The target is the YjbR protein from Paucidesulfovibrio.

Target sequence: MADDFRTLLKEAYRSPDGWGRTYEELKVGGVFTLSVQASDTHSSTPEEILDDPFQYEAFEVTLSQDDAPFIDTPGKGAWDELKQRPWAEKFGRGYIAGVRVAEYLPVAEVQRVFDDLEAYAENKGK

Starting binder sequence: HSIKEIALGFLEFLGNRPDEIPKEPHEKGKLLRRLKFIGPMLIDNGEKFSEEEKEEIRRNLAKLKESAEKDPQLKEYYEVALKVFSPYIQ

Folding the sequences together gives this model.
């Protein structure tokens, strides 16, 4: 099993014009979706397309919950519990209802989010 | 989220939350590039919109147009959004 989220990033789309690129979303613990992105159109460090994801210092991260109404639905979504995590303050309202977005999230913090969500999902699944 | 859901959600944001649309040049440029990126993604994925979805697009474009008439800083957002979505609402 990979210990580093960057080893899981796979390019999903790159425009023919050579600008704009997305990575495939990451499924975490069977219940969460993380969109971890870095490109010239995302809030990453640097804001450019690099072939090696290990060259980035920070990523734009979108968090959603797959099997509940919305992650931030009061009393139903996981956000009531997750918002207490140290990394949670970096996640704000996204453009799409029910998601949380962190901009320029440092690599270590992305890894912490990934690991926390995996652990959270495993505990709830039991 | 599908590219169609992302596109509709982004347009909804632009139409309904005009006070939150970035106007600082760096952030504006980044968001406009992302909006422009949606166009090719919709085409490359062969996306189709239902009649309900087309009406949603028309509604939100109209709201953004109204906002851009009151705030010139939003004009480019409207022009780009129109270019991206107009092929689907004819």
């Amino acid at each position: 099993m990979a210990d580093d989220f960057r080893t899981l990033l796979k390019e999903a789309y790159r425009s023919p014009d050579g600008w704009g690129r997305t990575y495939e979303e990451l499924k975490v613990g069977g219940v969460f979706t993380l969109s971890v992105q870095a490109s010239d159109t995302h809030s990453s460090t640097p804001e450019e397309i690099l072939d090696d994801p290990f060259q980035y210092e920070a990523f734009e991260v979108t968090l959603s919950q797959d099997d509940a109404p919305f992650i931030d639905t009061p009393g139903k979504g996981a956000w009531d519990e997750l918002k207490q995590r140290p990394w949670a303050e970096k996640f704000g309202r996204g453009y799409i209802a029910g998601v949380r977005v962190a901009e320029y999230l440092p690599v270590a913090e992305v890894q912490r989010v990934f690991d926390d969500l995996e652990a959270y999902a495993e505990n709830k699944g039991k | 989220h599908s590219i169609k859901e992302i596109a509709l959600g982004f347009l909804e944001f632009l139409g309904n939350r005009p006070d939150e649309i970035p106007k600082e040049p760096h952030e504006k440029g980044k968001l406009l590039r992302r909006l422009k990126f949606i166009g090719p993604m919709l085409i490359d994925n062969g996306e189709k919109f239902s009649e309900e979805e087309k009406e949603e697009i028309r509604r939100n474009l109209a709201k953004l147009k109204e906002s851009a008439e009151k705030d010139p800083q939003l004009k480019e957002y409207y022009e780009v959004a129109l270019k991206v979505f107009s092929p689907y609402i004819q």

All structures and binding effects described here are inferred by computation, not observed in experiments.

The first variant puts lysine in place of the binder's His1 and threonine in place of its Arg34, and the predicted loss is large. In the reference, the best design so far, His1 makes a backbone hydrogen bond to target Glu25. Arg34, on helix 2, lies against target Thr41 and His42, hydrogen-bonds to the Thr41 backbone and forms a salt bridge with target Glu60. Threonine is too short and uncharged to reproduce this, although the variant cannot be docked reliably enough to separate the two effects.

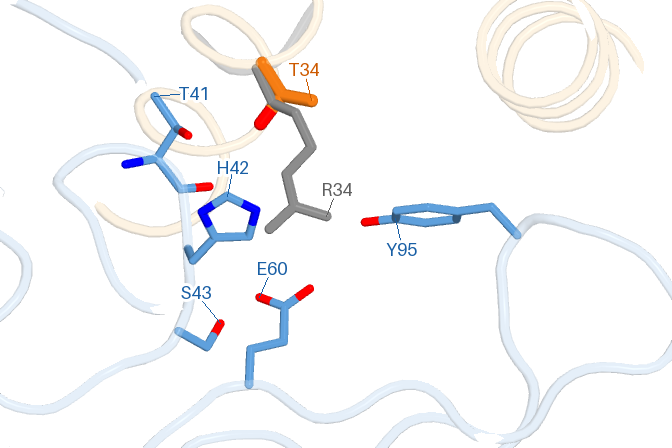
Threonine (orange) in place of Arg34 (gray), overlaid on the earlier pose, near target Thr41, His42 and Glu60 (blue). Dashes in these pictures mark polar contacts in a single prediction; the text goes by what most predictions agree on, which may be fewer bonds.

With alanine in place of Gly9 and isoleucine in place of Phe13, both on helix 1, the modelled interface deteriorates sharply. Gly9 only grazes target Tyr95 and Ile96, while Phe13 rests against Tyr95. No dependable binding arrangement emerges, so the lost ring and the added methyl group both remain possible causes.

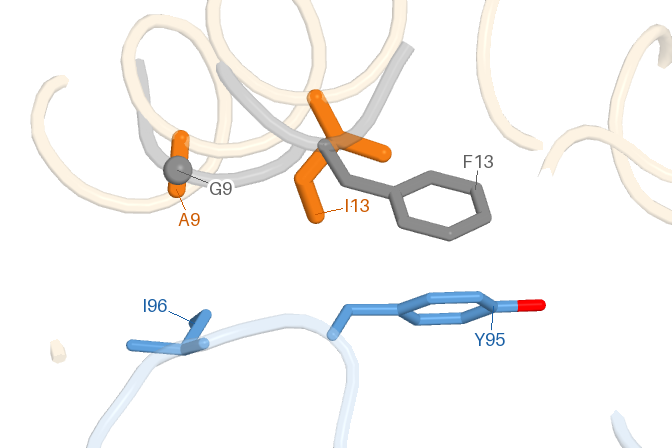
Alanine and isoleucine in place of Gly9 and Phe13, beside target Tyr95 and Ile96.

Tyrosine in place of Arg33, with arginine in place of Pro40, is expected to give a weaker binder. Arg33 donates a hydrogen bond to the backbone of target Asp40, and Pro40 brushes target Tyr13. Both replacements change shape and charge on helix 2, but their contacts are uncertain because the variant has no reliable placement.

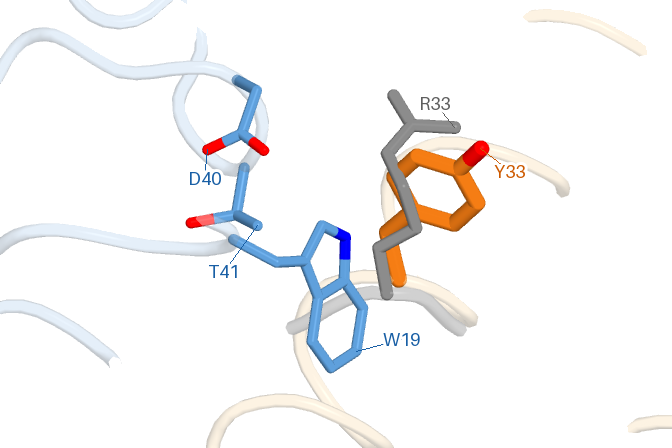
Tyrosine in place of Arg33, near target Trp19, Asp40 and Thr41.

The modelled interaction gets much weaker with threonine in place of Leu31 and valine in place of Arg33. Again the position of the binder is unresolved. Threonine offers less hydrophobic surface than the leucine that meets target Tyr95, and valine cannot supply arginine's hydrogen bond to target Asp40. Both are also β-branched, which may unsettle the helix.

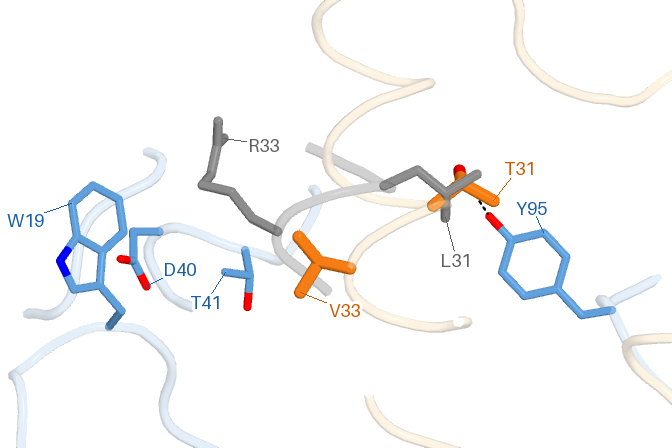
Threonine and valine in place of Leu31 and Arg33, with target Trp19, Asp40, Thr41 and Tyr95.

Phenylalanine in place of His1 and valine in place of Pro40 bring a predicted gain. Phe1 keeps the backbone bond to target Glu25 and adds contact with target Ile96 and Val99, nonpolar partners suited to its ring. Val40 only skims target Tyr13 and Trp19, but removing a proline may steady helix 2. Either change could contribute, and both enter the reference.

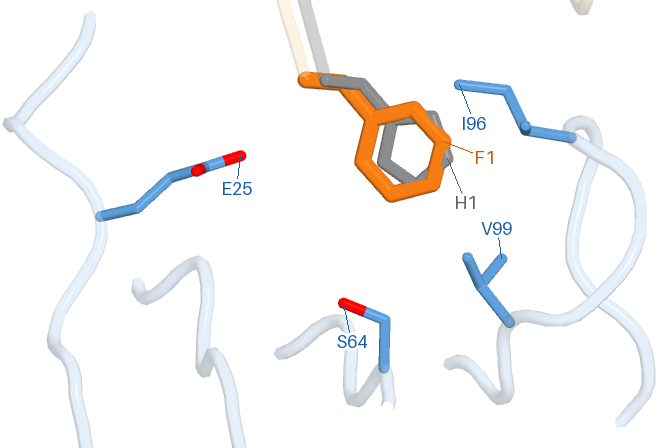
Phenylalanine in place of His1, near target Glu25, Ile96 and Val99.

When the binder carries isoleucine in place of Leu31 and tyrosine in place of Arg34, the modelled interface deteriorates. Ile31 still meets target Tyr95. Tyr34 retains contact with target Thr41 but loses the backbone bond, the packing on His42 and the salt bridge to Glu60, suggesting that bulk cannot replace arginine's charged tip. Binder Phe37 also parts from target Ser15.

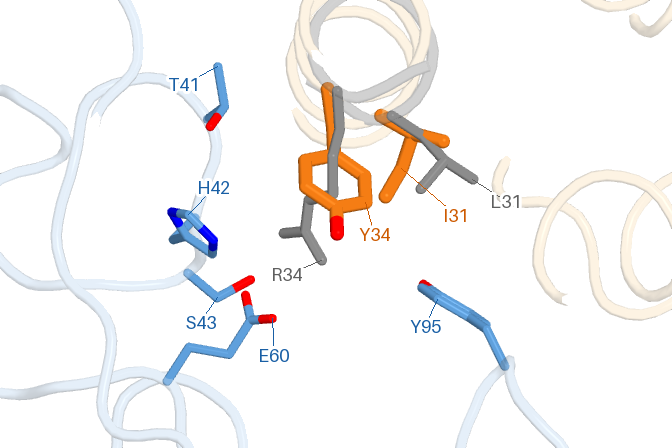
Isoleucine and tyrosine in place of Leu31 and Arg34, with target Thr41, His42, Glu60 and Tyr95.

With lysine in place of Arg33 and threonine in place of Ile43, the modelled interaction gets stronger. In the current reference, Arg33 only lightly touches the target's Trp19, Asp40 and Thr41. Lysine lays its chain against Trp19 and Thr41 and pairs its charge with Asp40, a plausible source of the gain, though binder Phe37 loses target Ser15. Binder position 43 makes no lasting contact before or after. Both substitutions are carried forward.

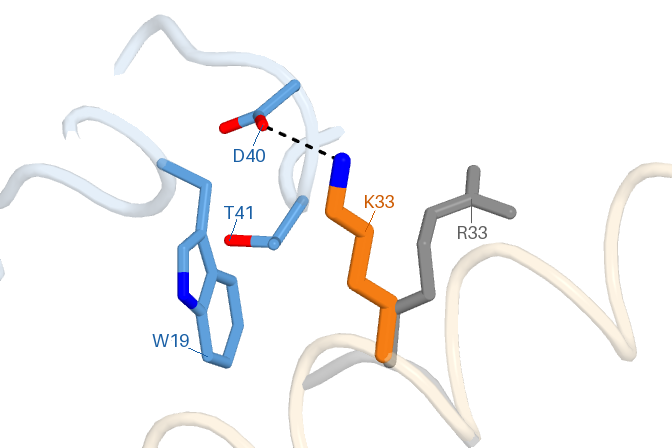
Lysine in place of Arg33, beside target Trp19, Asp40 and Thr41.

Arginine in place of Lys30 and phenylalanine in place of Leu31 leave predicted binding essentially unchanged. Lys30 packs against the target's Thr41, His42 and Glu47, hydrogen-bonds to Ser43 and Tyr104, and forms a salt bridge with Glu47. Arginine keeps that bridge and adds one to target Glu60, but forfeits both hydrogen bonds, perhaps an even trade. Phe31 meets target Tyr95 as leucine does. The reference stands.

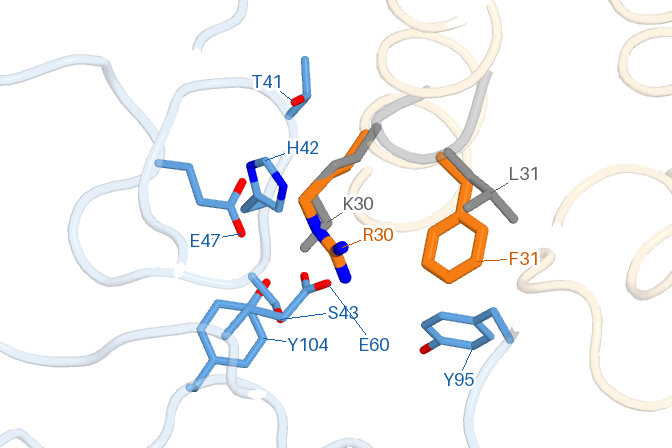
Arginine and phenylalanine in place of Lys30 and Leu31, with target Ser43, Glu47, Glu60, Tyr95 and Tyr104.

A variant with arginine in place of Lys30 and threonine in place of Ser86 is expected to bind about as well as the reference. Arg30 holds the bridge to target Glu47 and packs against target Ser43, this time without bridging to Glu60. Position 86, on helix 4, does not engage the target. Neither substitution is kept.

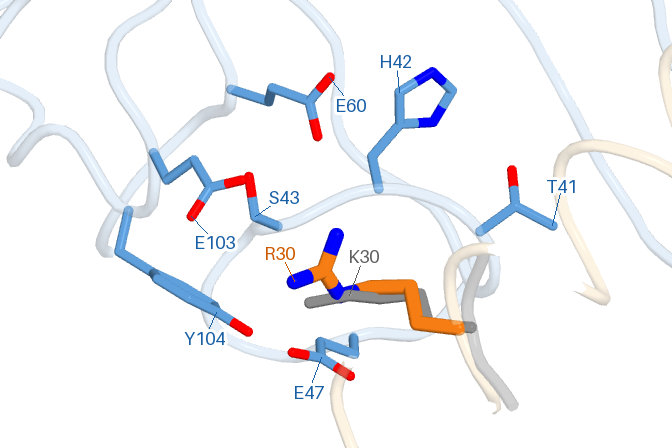
Arginine in place of Lys30, near target Ser43, Glu47 and Tyr104.

A predicted loss follows from arginine in place of Lys33 and alanine in place of the binder's own Glu47. Arg33 bonds to the backbone of target Asp40, giving up lysine's salt bridge and its packing on target Trp19 and Thr41, while binder Phe37 regains target Ser15. Since binder position 47 forms no stable contact, the reversal supports a preference for lysine at 33 without proving it.

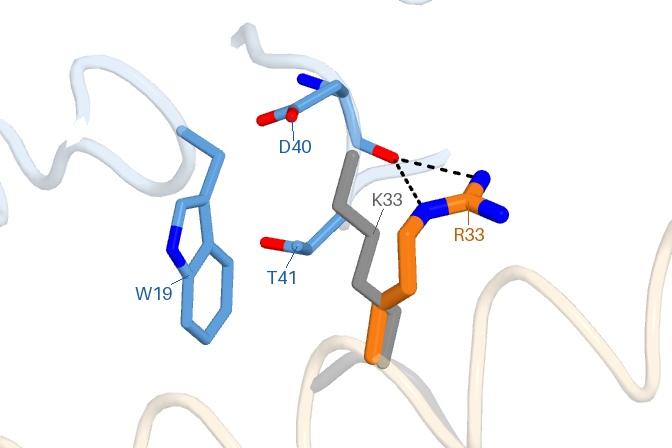
Arginine in place of Lys33, beside target Trp19, Asp40 and Thr41.

Asparagine in place of Arg17 and alanine in place of Leu31 are expected to make a much weaker binder. From its loop, Arg17 packs against target Arg93 despite their like charges and hydrogen-bonds to the backbone of target Gly94 and Tyr95. Neither shorter replacement stays in touch with the target, so this loop probably loses support from both positions. Binder Lys30 also leaves target His42.

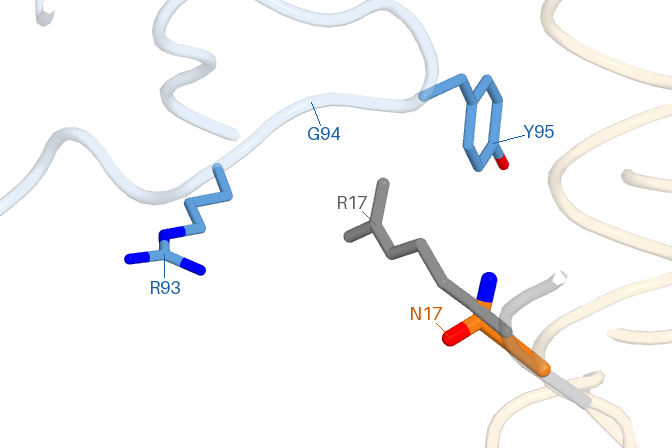
Asparagine in place of Arg17, near target Arg93, Gly94 and Tyr95.

The modelled interaction gets weaker with alanine in place of Leu31 and lysine in place of Arg34. Ala31 again falls short of target Tyr95, and Lys30 again loses target His42. Lys34 preserves the bridge to target Glu60 and contact with Thr41, but neither the backbone bond nor the packing on His42. Charge may therefore be only part of arginine's value, though the alanine could also explain the loss.

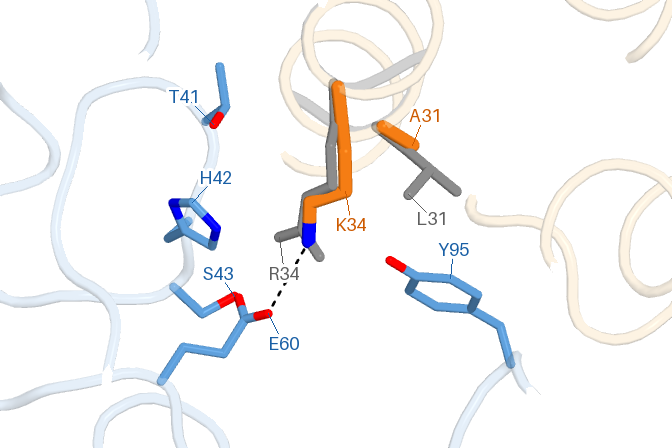
Alanine and lysine in place of Leu31 and Arg34, with target Thr41, His42, Glu60 and Tyr95.

With arginine in place of Lys30 and arginine in place of Lys75, the modelled interface holds level, and the reference is retained. Arg30 once more bridges to target Glu47, while position 75 stays clear of the interface. As in the other Arg30 variants, binder Arg17 loses its bond to the target Tyr95 backbone, but an unfavorable approach of binder Glu27 to target Glu47 disappears. These effects may offset each other.

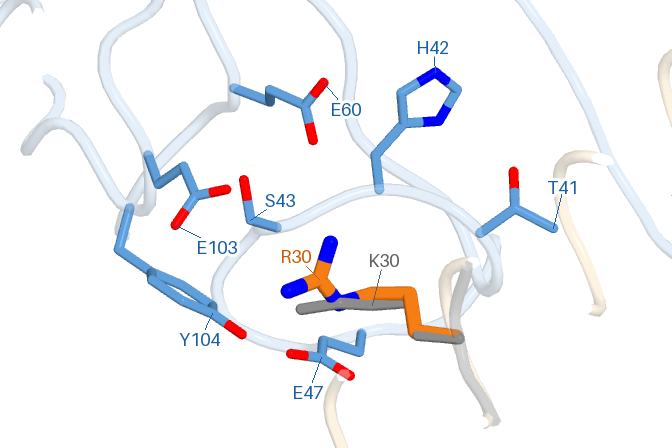
Arginine in place of Lys30, among target Thr41, His42, Ser43 and Glu47.

Asparagine in place of Lys36 and histidine in place of Phe37 produce a predicted loss. Phe37 spreads across the target's Tyr13, Trp19, Gly20, Arg21 and Thr22. Histidine keeps all but Thr22, and Asn36 sits more firmly against target Trp19 than lysine does. With so much contact preserved, one possible explanation is that a smaller, more polar ring suits this aromatic patch less well.

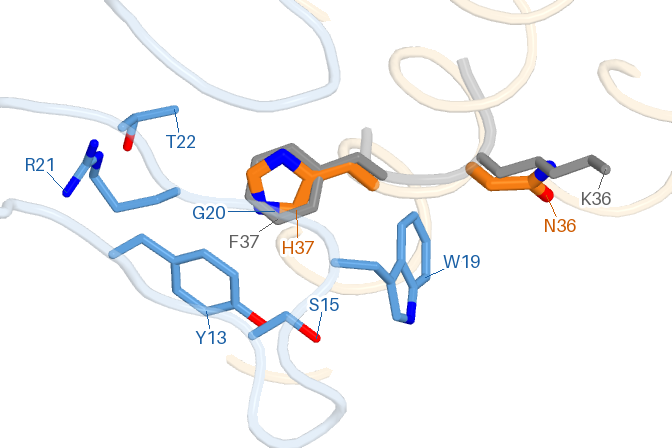
Asparagine and histidine in place of Lys36 and Phe37, against target Tyr13, Trp19, Gly20, Arg21 and Thr22.

The modelled interface deteriorates greatly with proline in place of Glu20 and glutamine in place of Glu27. Gln27 keeps a hydrogen bond to target Tyr104 and removes the like-charge approach to target Glu47, which looks harmless. Pro20, however, abandons a salt bridge to target Arg93, and binder Arg17 loses its bond to the target Tyr95 backbone. Proline may reshape the loop as well as removing the charge that offsets the two arginines.

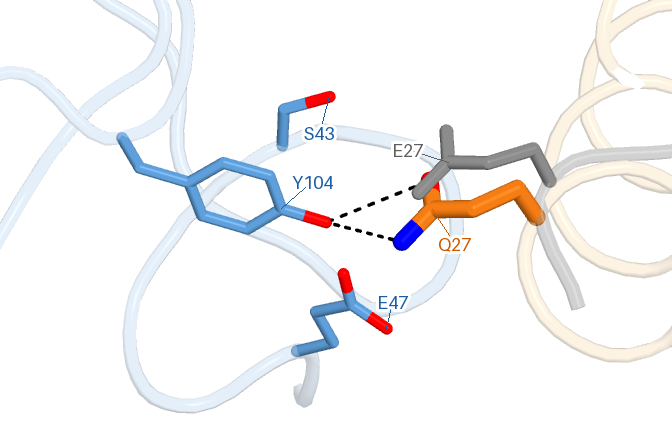
Glutamine in place of Glu27, near target Ser43, Glu47 and Tyr104.

For asparagine in place of Arg34 and tyrosine in place of Lys36, the predicted loss is large. Asn34 scarcely reaches target Thr41 and has none of arginine's bonds, while Tyr36, like lysine, only brushes target Trp19. The contacts point to position 34, consistent with every earlier replacement there.

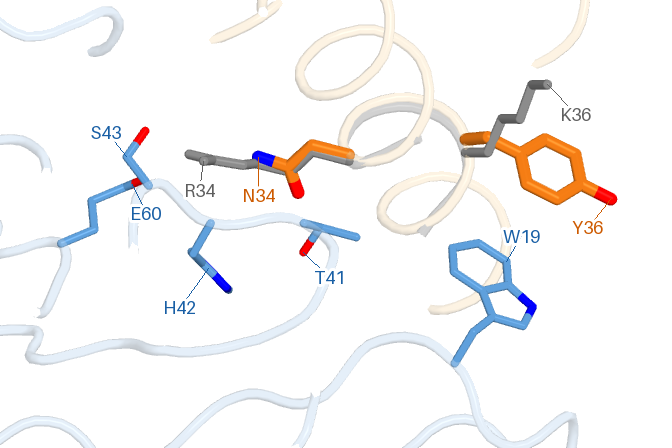
Asparagine and tyrosine in place of Arg34 and Lys36, with target Trp19, Thr41, His42 and Glu60.

Aspartate in place of Arg17, together with isoleucine in place of Glu27, makes the modelled interaction far weaker. Asp17 turns the like-charge pairing with target Arg93 into a salt bridge, but loses the packing and the bonds to the target's Gly94 and Tyr95 backbone. Ile27 loses the bond to target Tyr104. An attractive charge pair apparently cannot repay these combined losses.

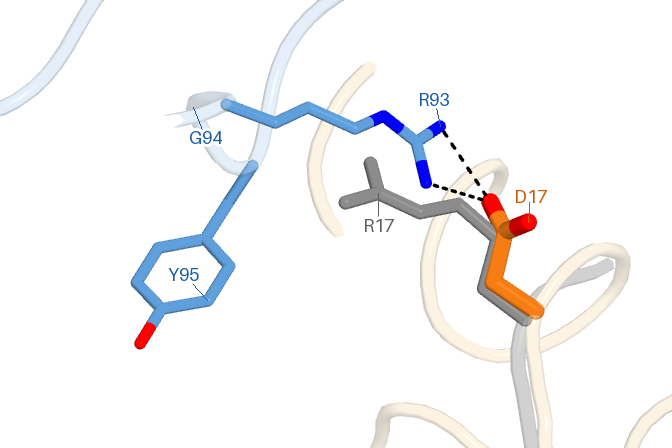
Aspartate in place of Arg17, beside target Arg93, Gly94 and Tyr95.

With phenylalanine in place of Leu31 and glutamate in place of Gln73, the modelled interface improves, and this variant becomes the reference. Phe31 meets target Tyr95 as leucine does, perhaps with a better ring-to-ring fit, while position 73 makes no persistent contact. Phe31 brought no predicted gain alongside Arg30, however, and the contacts do not settle which substitution matters here.

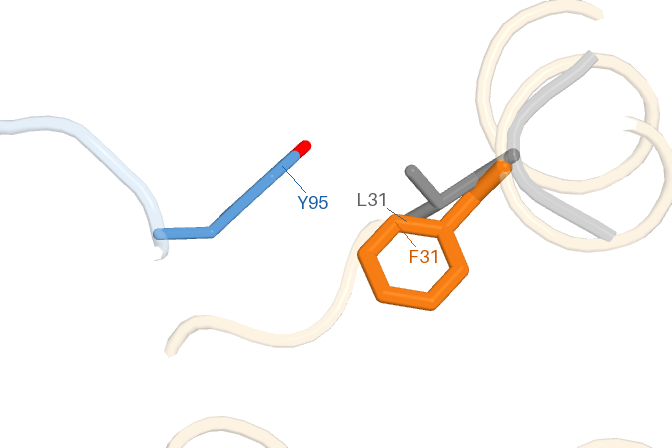
Phenylalanine in place of Leu31, against target Tyr95.

Leucine in place of Phe10 and valine in place of Phe13 are expected to yield a far weaker binder. Both still touch target Tyr95, but position 10 loses target Ile96. Binder Arg17 also loses its bond to the Tyr95 backbone and Phe37 its contact with target Arg21, despite new contacts by binder Glu27 and Lys33. Smaller side chains on helix 1 may let the whole binder shift.

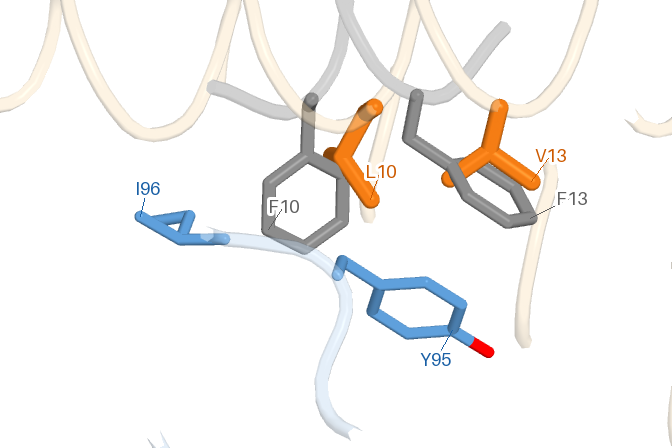
Leucine and valine in place of Phe10 and Phe13, beside target Tyr95 and Ile96.

The best design overall is therefore the reference carrying Phe1, Phe31, Lys33, Val40, Thr43 and Glu73. Its interface is modelled with confidence, and it is expected to be a much stronger binder than the starting design.

Final binder sequence: FSIKEIALGFLEFLGNRPDEIPKEPHEKGKFLKRLKFIGVMLTDNGEKFSEEEKEEIRRNLAKLKESAEKDPELKEYYEVALKVFSPYIQ

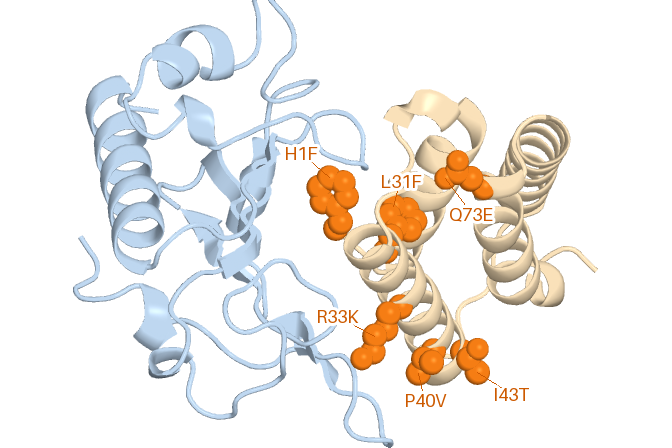
The final complex, with the target pale blue, the binder pale orange and side chains that differ from the start as orange spheres.

The predictions favor large nonpolar side chains around the target's Tyr95, Ile96 and Val99, supplied by binder Phe1, Ile6, Phe10, Phe13 and Phe31. A second patch, at target Tyr13 and Trp19, takes binder Phe37, supported by Val40, Met41 and a hydrogen bond from Asp44 to Tyr13. The target's acidic residues suit long, positive side chains: lysine or arginine at binder position 30 for Glu47, lysine at 33 for Asp40, and arginine at 34 for Glu60 and the Thr41 backbone. Binder Arg17 and Glu20 together suit the loop beginning at target Arg93.

Although every substitution was tested in a pair, the predictions argue against shrinking the residues around target Tyr95, replacing binder Arg34, making position 37 more polar, putting proline at 20, or trading Arg17's backbone bonds for a simple charge match.